Reshaping a nanobody against a UPF0175 family protein

Our target is a UPF0175 family protein from Methanomicrobia: MAETKYVGFRISKNFVAELDELGRIEKKSKSAVIREVFEVGIEEKRKELALELYKKEKASLERAARLAKLSLPDFIDFIESKKVPRDIDVENIKKLLLEELGAEV

Our starting binder is this nanobody, numbered sequentially along its chain: DVQLVESGGGSVQAGGSLRLSCAASGKISGVNILGWFRQAPGKEREGVAAGLTVDGSTYYADSVKGRFTVSLDNAENTVYLQMNSLKPEDTALYYCAAIRVFRGRGGTYGKLTYWGQGTQVTVSS

A model of the two together, with the target as the first chain:
Amino acid sequence: MAETKYVGFRISKNFVAELDELGRIEKKSKSAVIREVFEVGIEEKRKELALELYKKEKASLERAARLAKLSLPDFIDFIESKKVPRDIDVENIKKLLLEELGAEV
Amino acid sequence: DVQLVESGGGSVQAGGSLRLSCAASGKISGVNILGWFRQAPGKEREGVAAGLTVDGSTYYADSVKGRFTVSLDNAENTVYLQMNSLKPEDTALYYCAAIRVFRGRGGTYGKLTYWGQGTQVTVSS
């Protein structure tokens, strides 16, 4: 059983109304919804900071994945989710494959 | 994650044939390359043959061209390696590999490679 501490703060009436609506939809107490929002928010914030450090070359791919608390594959998924979808360039995949085989491009 | 299960290894005399297979499962939608690598004792792992998942085109290391044929079964997510005219220098631990290619920072390409446990191929004189 994890230890807990009380945290109190003020939020806008609009956020309270949104929390109430989410509670009705999920059939959960306001407290339960707030805890879920904090967990999701903390996770998203970690991933955003990790991506920023990676883009700025202040962290390696592996270190950024650790900061995001993601496996390397999941962090790569996150990186790709922040790009406009488009087909992968087949010629570049071929070049990578030929390099792996020790063949001339 | 991607899981790779190889089969078909064994011992054969020079000039013989073996067929390896590798079934891929798990998060395979992003895998761009399926293929085979090998590692002989005391040597670095080297690429053998592979194919592109997008169109099924196949590519070979010079040392195996004309003797080995790689094929992809996209419906079964399986890659095969038909090895003919085997030589003692083909003796190695053969690994199935799945490669996911992604765009890195600065427009470069990175890769993530998944490896099978390997299957031993031994070719005697």

Every structure and every verdict on binding here comes from prediction, and none has been measured.

We begin with S57G/F102L/T108S in the binder, and the modelled interface stays about the same. Each replacement trims a side chain, one in CDR2 and two in CDR3. Neither this design nor the starting nanobody can be placed on the target with confidence, so we have no contacts to compare. The starting sequence remains the incumbent, the best so far and the one we build on.

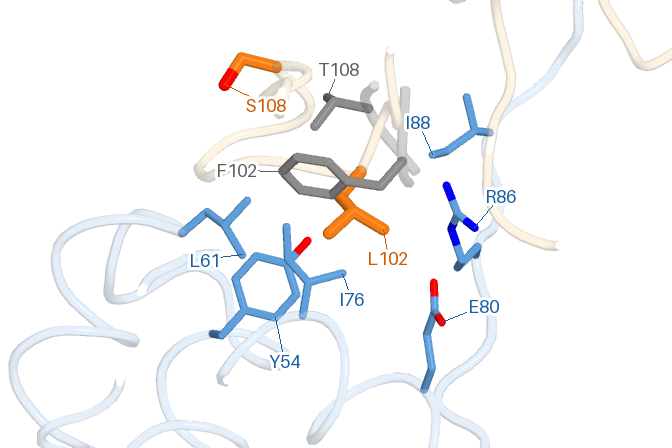
Binder replacements F102L and T108S, with old side chains in gray, new ones in orange, and target residues including L61, I76 and I88 in blue. These views use one predicted model apiece and draw its polar contacts as dashes; the discussion ignores those that don't recur across predictions.

With N32I/Y59L/R105E, the modelled interface deteriorates. CDR1 trades an amide for a hydrocarbon, CDR2 loses an aromatic ring, and a charge in CDR3 is reversed. There is still no reliable pose to tell us which matters.

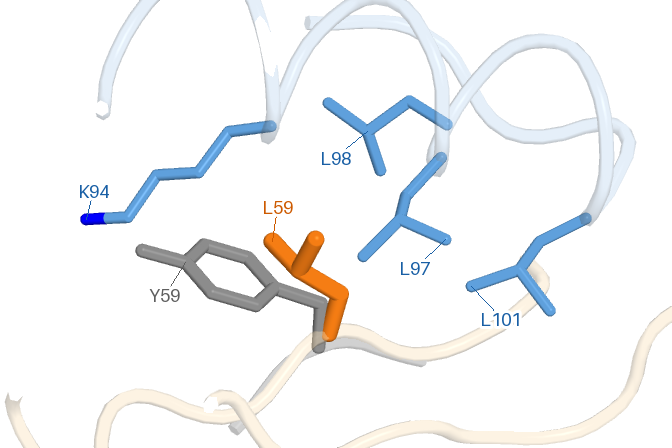
Binder replacement Y59L with target K94, L97, L98 and L101, the old binder laid onto the new pose.

Next comes Y59V/I99K/R100T, and again the modelled interface deteriorates. The binder's tyrosine shrinks to valine, while a positive charge in CDR3 effectively moves back one position. Without a trustworthy placement, contacts cannot explain the result.

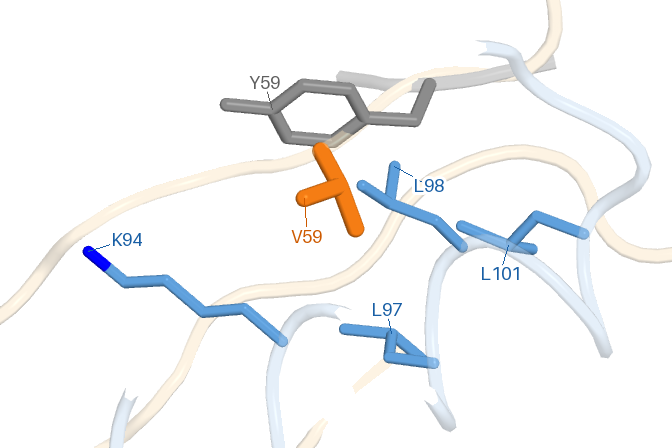
Binder replacement Y59V beside target K94, L97, L98 and L101.

The modelled interface also deteriorates under I33G/G51Q/R100L. This design strips a hydrophobic side chain from CDR1, adds bulk at a CDR2 glycine and removes a CDR3 charge. Exchanges involving glycine can alter loop shape, but the pose is too uncertain to say whether that happens here.

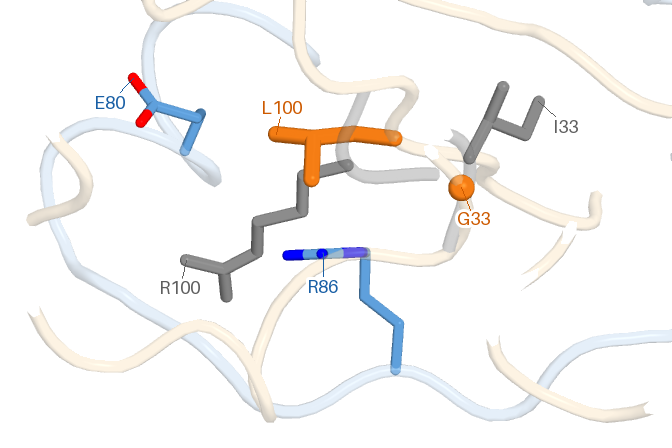
Binder replacements R100L and I33G with target E80 and R86, the old binder laid onto the new pose.

Now take L52Q/R100A: the modelled interface deteriorates. A hydrophobic CDR2 residue turns polar, and a CDR3 arginine is cut back to alanine, still without a settled pose. Three unsuccessful designs have now removed the charge at binder position 100, which hints that it is useful, though it has never changed alone.

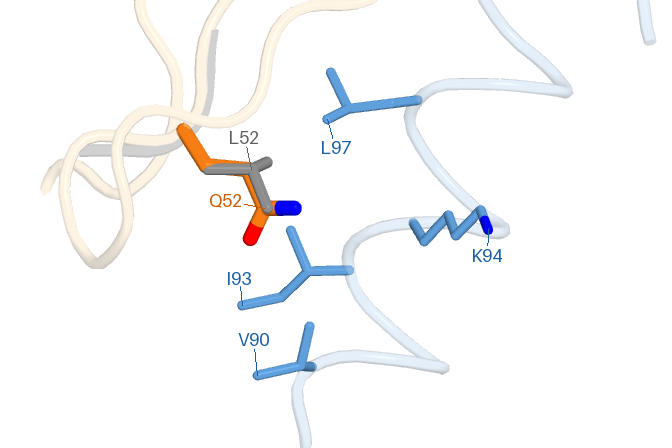
Binder replacement L52Q with target V90, I93, K94 and L97, the old binder laid onto the new pose.

V54L/F102Y leaves the modelled interface essentially unchanged. Both replacements are conservative, adding a carbon in CDR2 and a hydroxyl in CDR3. The placement remains unresolved, and we keep the starting sequence.

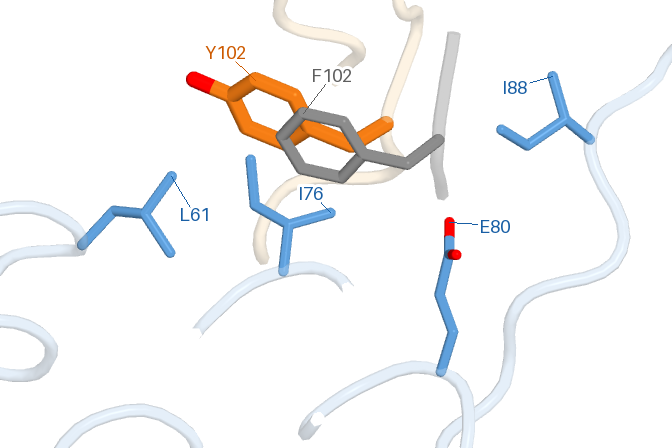
Binder replacement F102Y with target L61, I76, E80 and I88.

With L52M/R105E/Y109T, the modelled interface improves, and we have a new incumbent. For the first time there is a pose we can read. In CDR2, M52 lies against target V90, I93 and K94, a largely hydrophobic stretch of helix that plausibly suits a flexible, nonpolar methionine. In CDR3, E105 rests on target S60, while T109 just grazes target N92 and L96. We cannot divide the credit, and notice that R105E has already appeared in a design that lost. All three replacements go forward.

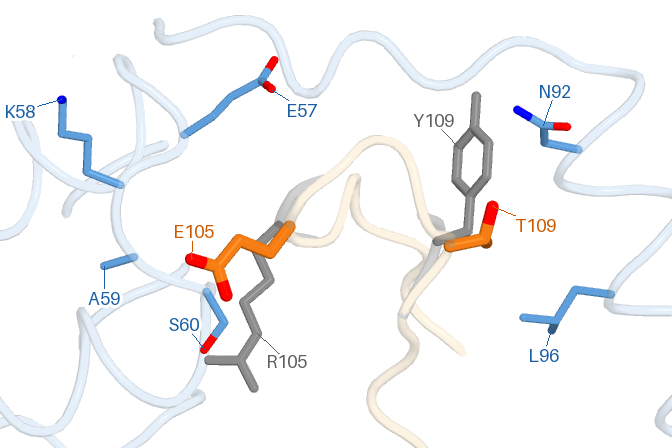
Binder replacements R105E and Y109T with target residues including S60, N92 and L96, the old binder laid onto the new pose.

On that background we try Y59F/V101S, and the modelled interface deteriorates. In the incumbent, Y59 of CDR2 leans on target K94, L97 and L98. V101 of CDR3 nestles among target I88, I93 and L96 and makes a backbone hydrogen bond to target R86. After the replacements, the pose is no longer dependable. A small, polar serine seems a poor match for that hydrophobic cluster, though losing the tyrosine's hydroxyl may also count.

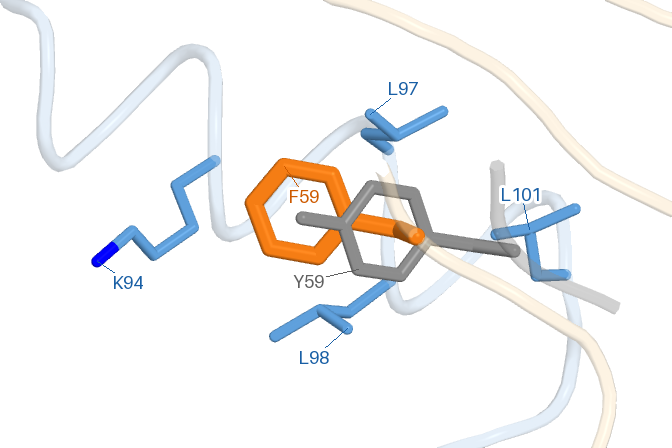
Binder replacement Y59F alongside target K94, L97, L98 and L101.

G30F/G51E likewise makes the modelled interface deteriorate. The incumbent's G30, in CDR1, has a backbone hydrogen bond to target R86, and its G51, in CDR2, brushes target L97. With large side chains at both sites, no convincing pose remains. Perhaps there is no room for them, or perhaps the loops need glycine's backbone freedom.

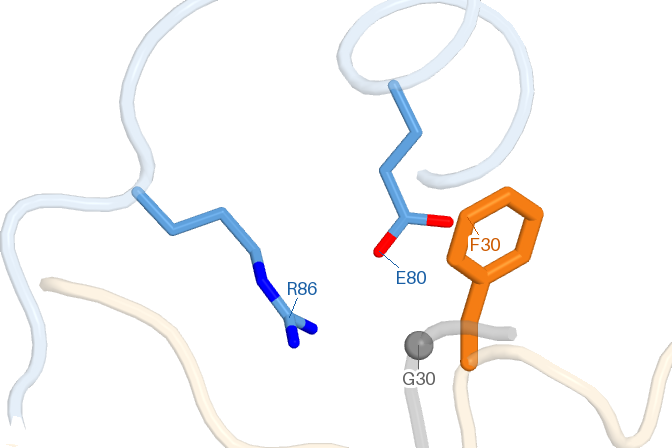
Binder replacement G30F with target E80 and R86.

When the design is G30Y/G51V/E105Y, the modelled interface deteriorates too. The same two glycines gain bulk, and the CDR3 glutamate that rested on target S60 becomes aromatic. Again the placement becomes uncertain. That fits a need to keep at least one glycine, without telling us which.

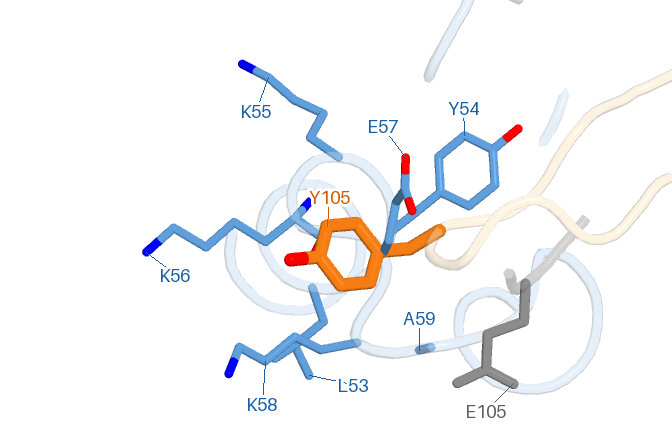
Binder replacement E105Y with target L53 through A59, the variant laid onto the earlier design's pose.

Next is R100K/T108G, and the modelled interface improves. Both sites are in CDR3. The old R100 lay against target I76 and formed a salt bridge with target D77; the new K100 pairs instead with target E80, a turn further along the helix. Binder position 108 has no lasting contact before or after. Lysine may fit this acidic patch better, or glycine may let the loop relax, and we cannot separate the two. This design becomes the incumbent.

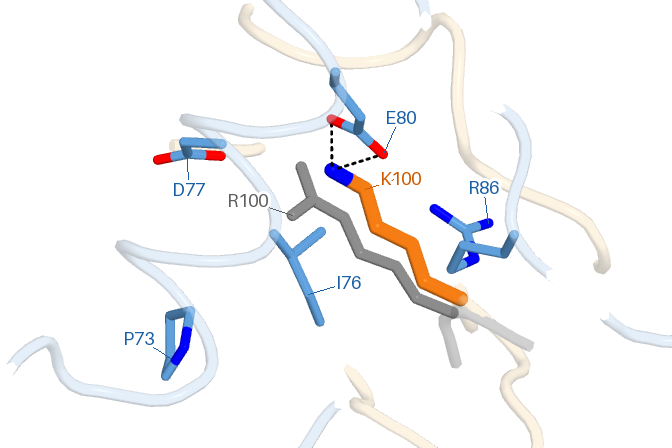
Binder replacement R100K with target P73, I76, D77, E80 and R86.

Under V54R/I99S/R103K, the modelled interface deteriorates sharply. In the incumbent, V54 of CDR2 sits on target V90, while in CDR3 I99 meets target E100 and R103 forms a salt bridge with target D87. The new design has no reliable pose. A long, charged arginine facing a valine is one likely problem, and the loss of isoleucine's bulk is another.

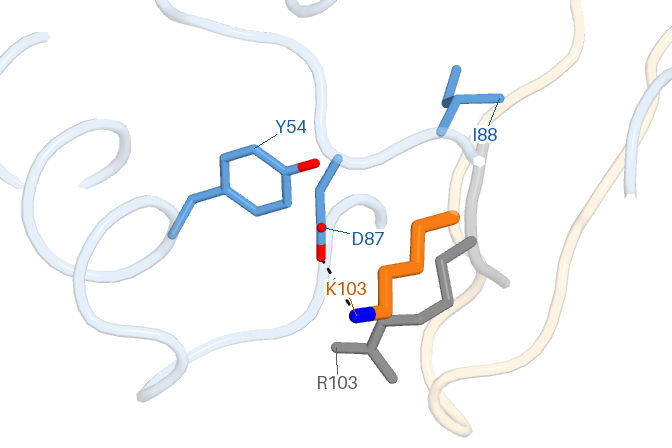
Binder replacement R103K with target Y54, D87 and I88.

The modelled interface deteriorates with N32D/F102L/R103K, although here we can still read the contacts. In CDR1, D32 turns the hydrogen bond with target R86 into a salt bridge and stays against target I93. In CDR3, F102 had reached target L61, E62, L72 and I76, whereas leucine keeps only L61. K103 gives up the salt bridge to target D87 and settles against target Y54, with a backbone hydrogen bond.

Elsewhere, binder E105 gains a salt bridge to target R63 and escapes the like charge of target E62, while binder T109 leaves target L96. So several charge interactions look better, yet the design loses. A reasonable inference is that the lost packing outweighs them.

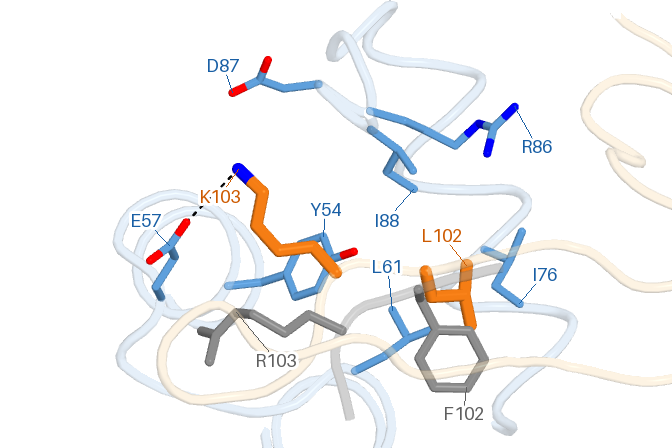
Binder replacements R103K and F102L with target residues including Y54, L61, I76 and D87.

Now take I28T/R103K/G106R: the modelled interface improves greatly, and all three replacements enter the incumbent. The contacts do little to explain why. Neither binder position 28 in CDR1 nor 106 in CDR3 holds a steady contact before or after, and K103 trades the salt bridge with target D87 for a glancing touch on target I88. Elsewhere, framework D1 gains a backbone hydrogen bond to target D77, and binder F102 loses target I76. An indirect effect on loop shape is possible. Since R103K also appears in two losing designs, we cannot call it beneficial in itself.

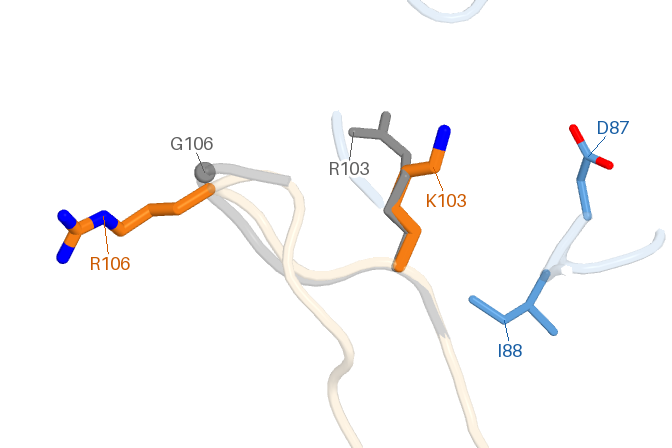
Binder replacements R103K and G106R with target D87 and I88.

With K27V/Y114E, the modelled interface deteriorates markedly. K27 in CDR1 had lain against target D77, and valine merely skims target E80. Y114 in CDR3 had lightly touched target P73, and glutamate finds no steady partner. Binder L112 picks up target I76, but binder T109 loses target L96. Both replacements make the binder more negative, which may be unwelcome near the target's acidic D77 and E80.

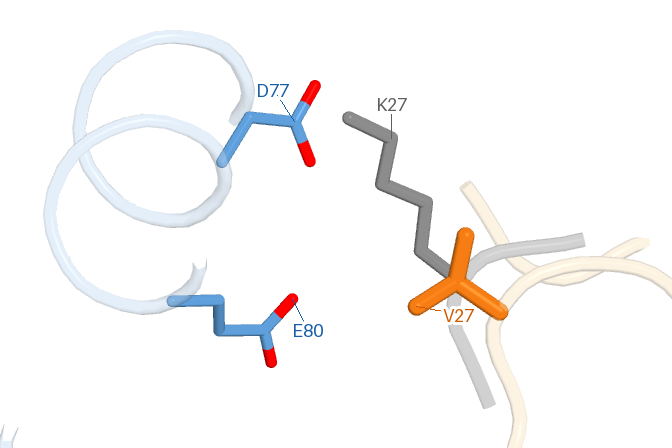
Binder replacement K27V beside target D77 and E80.

V54T/Y59R/L112F brings a large deterioration in the modelled interface. The incumbent has V54 on target V90, Y59 across target K94, L97 and L98, and L112 of CDR3 on target P73. The new design cannot be confidently placed. Arginine would bring a positive charge toward a lysine and two leucines, a plausible mismatch, but the polar threonine and bulkier phenylalanine could contribute as well.

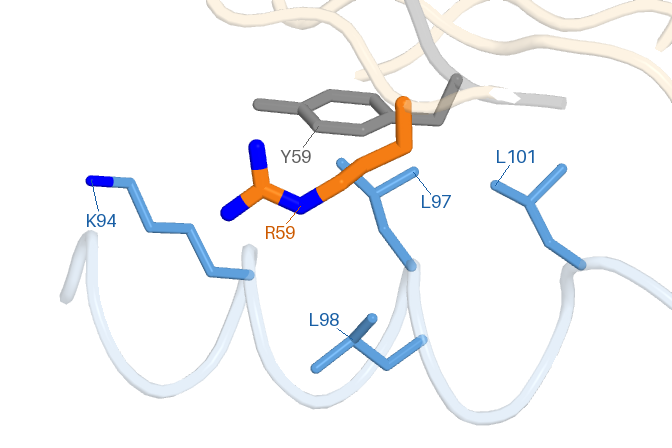
Binder replacement Y59R with target K94, L97, L98 and L101.

For S29M/G30V/F102R, the modelled interface deteriorates steeply. Beforehand, binder S29 only grazes target E80, G30 has its backbone hydrogen bond to target R86, and F102 covers target L61, E62 and L72. Afterwards there is no dependable pose. Arginine is probably a poor substitute for a ring lying on leucines, and this is the third losing design to give binder position 30 a side chain.

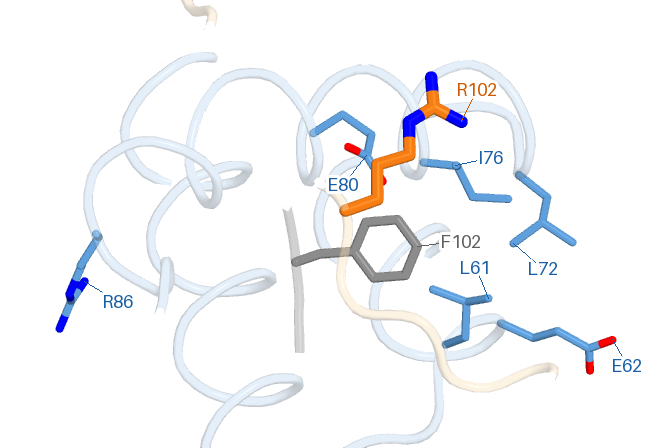
Binder replacement F102R with target residues including L61, E62, L72 and I76.

We turn to N32E/I33T/T109G, and the modelled interface deteriorates severely. In the incumbent's CDR1, N32 hydrogen bonds to target R86 and touches target I93, while I33 lies on target I93 and L97. In CDR3, T109 rests on target L96. The replacements leave the placement uncertain. All three sites face the same hydrophobic helix surface, so adding polarity and removing a side chain there may be what costs us.

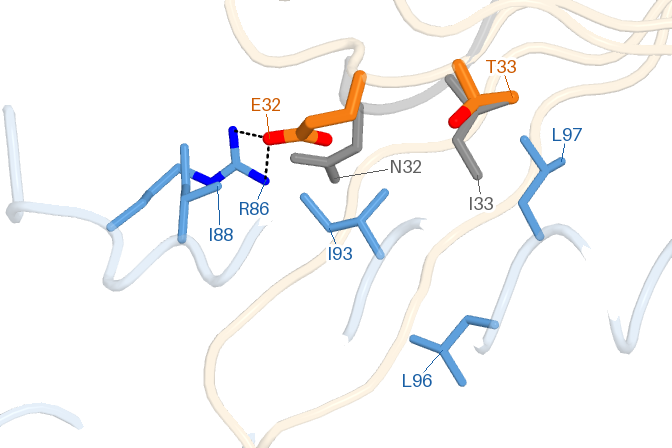
Binder replacements N32E and I33T with target R86, I88, I93, L96 and L97.

The best design overall is therefore the incumbent carrying I28T/L52M/R100K/R103K/R105E/G106R/T108G/Y109T. Its modelled interface is greatly improved over the start, though the prediction is only moderately confident.

Here is its sequence: DVQLVESGGGSVQAGGSLRLSCAASGKTSGVNILGWFRQAPGKEREGVAAGMTVDGSTYYADSVKGRFTVSLDNAENTVYLQMNSLKPEDTALYYCAAIKVFKGERGGTGKLTYWGQGTQVTVSS

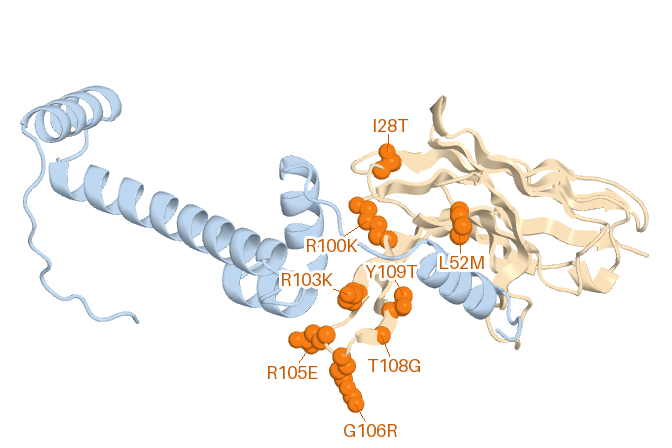
The whole final complex, with the target in pale blue, the binder in pale orange and the side chains that differ from the start as orange spheres.

So what does this target want from a binder? Every replacement came in company, so our answers for single positions are inferences. The predictions favor nonpolar cover for target I88, V90, I93, L96, L97 and L98. The binder supplies it through aliphatic side chains at I33, A50, V54 and V101, a flexible M52 and an aromatic Y59, with help from T109. On a second patch, they favor the ring of binder F102 over target L61 and L72, with binder L112 on target P73.

Around that packing, the predictions favor positive side chains facing the target's acids: binder K100 bridges to target D77 and E80 in the final model, binder K27 lies against D77, and binder K111 pairs with target E100, which framework F37 also touches. Target R86 is held by hydrogen bonds from binder N32 and, through backbone contacts, G30 and V101. Binder E105 forms a salt bridge with target R66 but sits near the like charge of target E62, so the charge match is imperfect.

The predictions argue against enlarging the binder's glycines at 30 and 51, putting polar or charged side chains at 33, 54, 59, 101 or 102, and removing positive charge opposite target D77 and E80. They favor a binder that keeps its hydrophobic contacts intact, with lysines reaching the acids around them.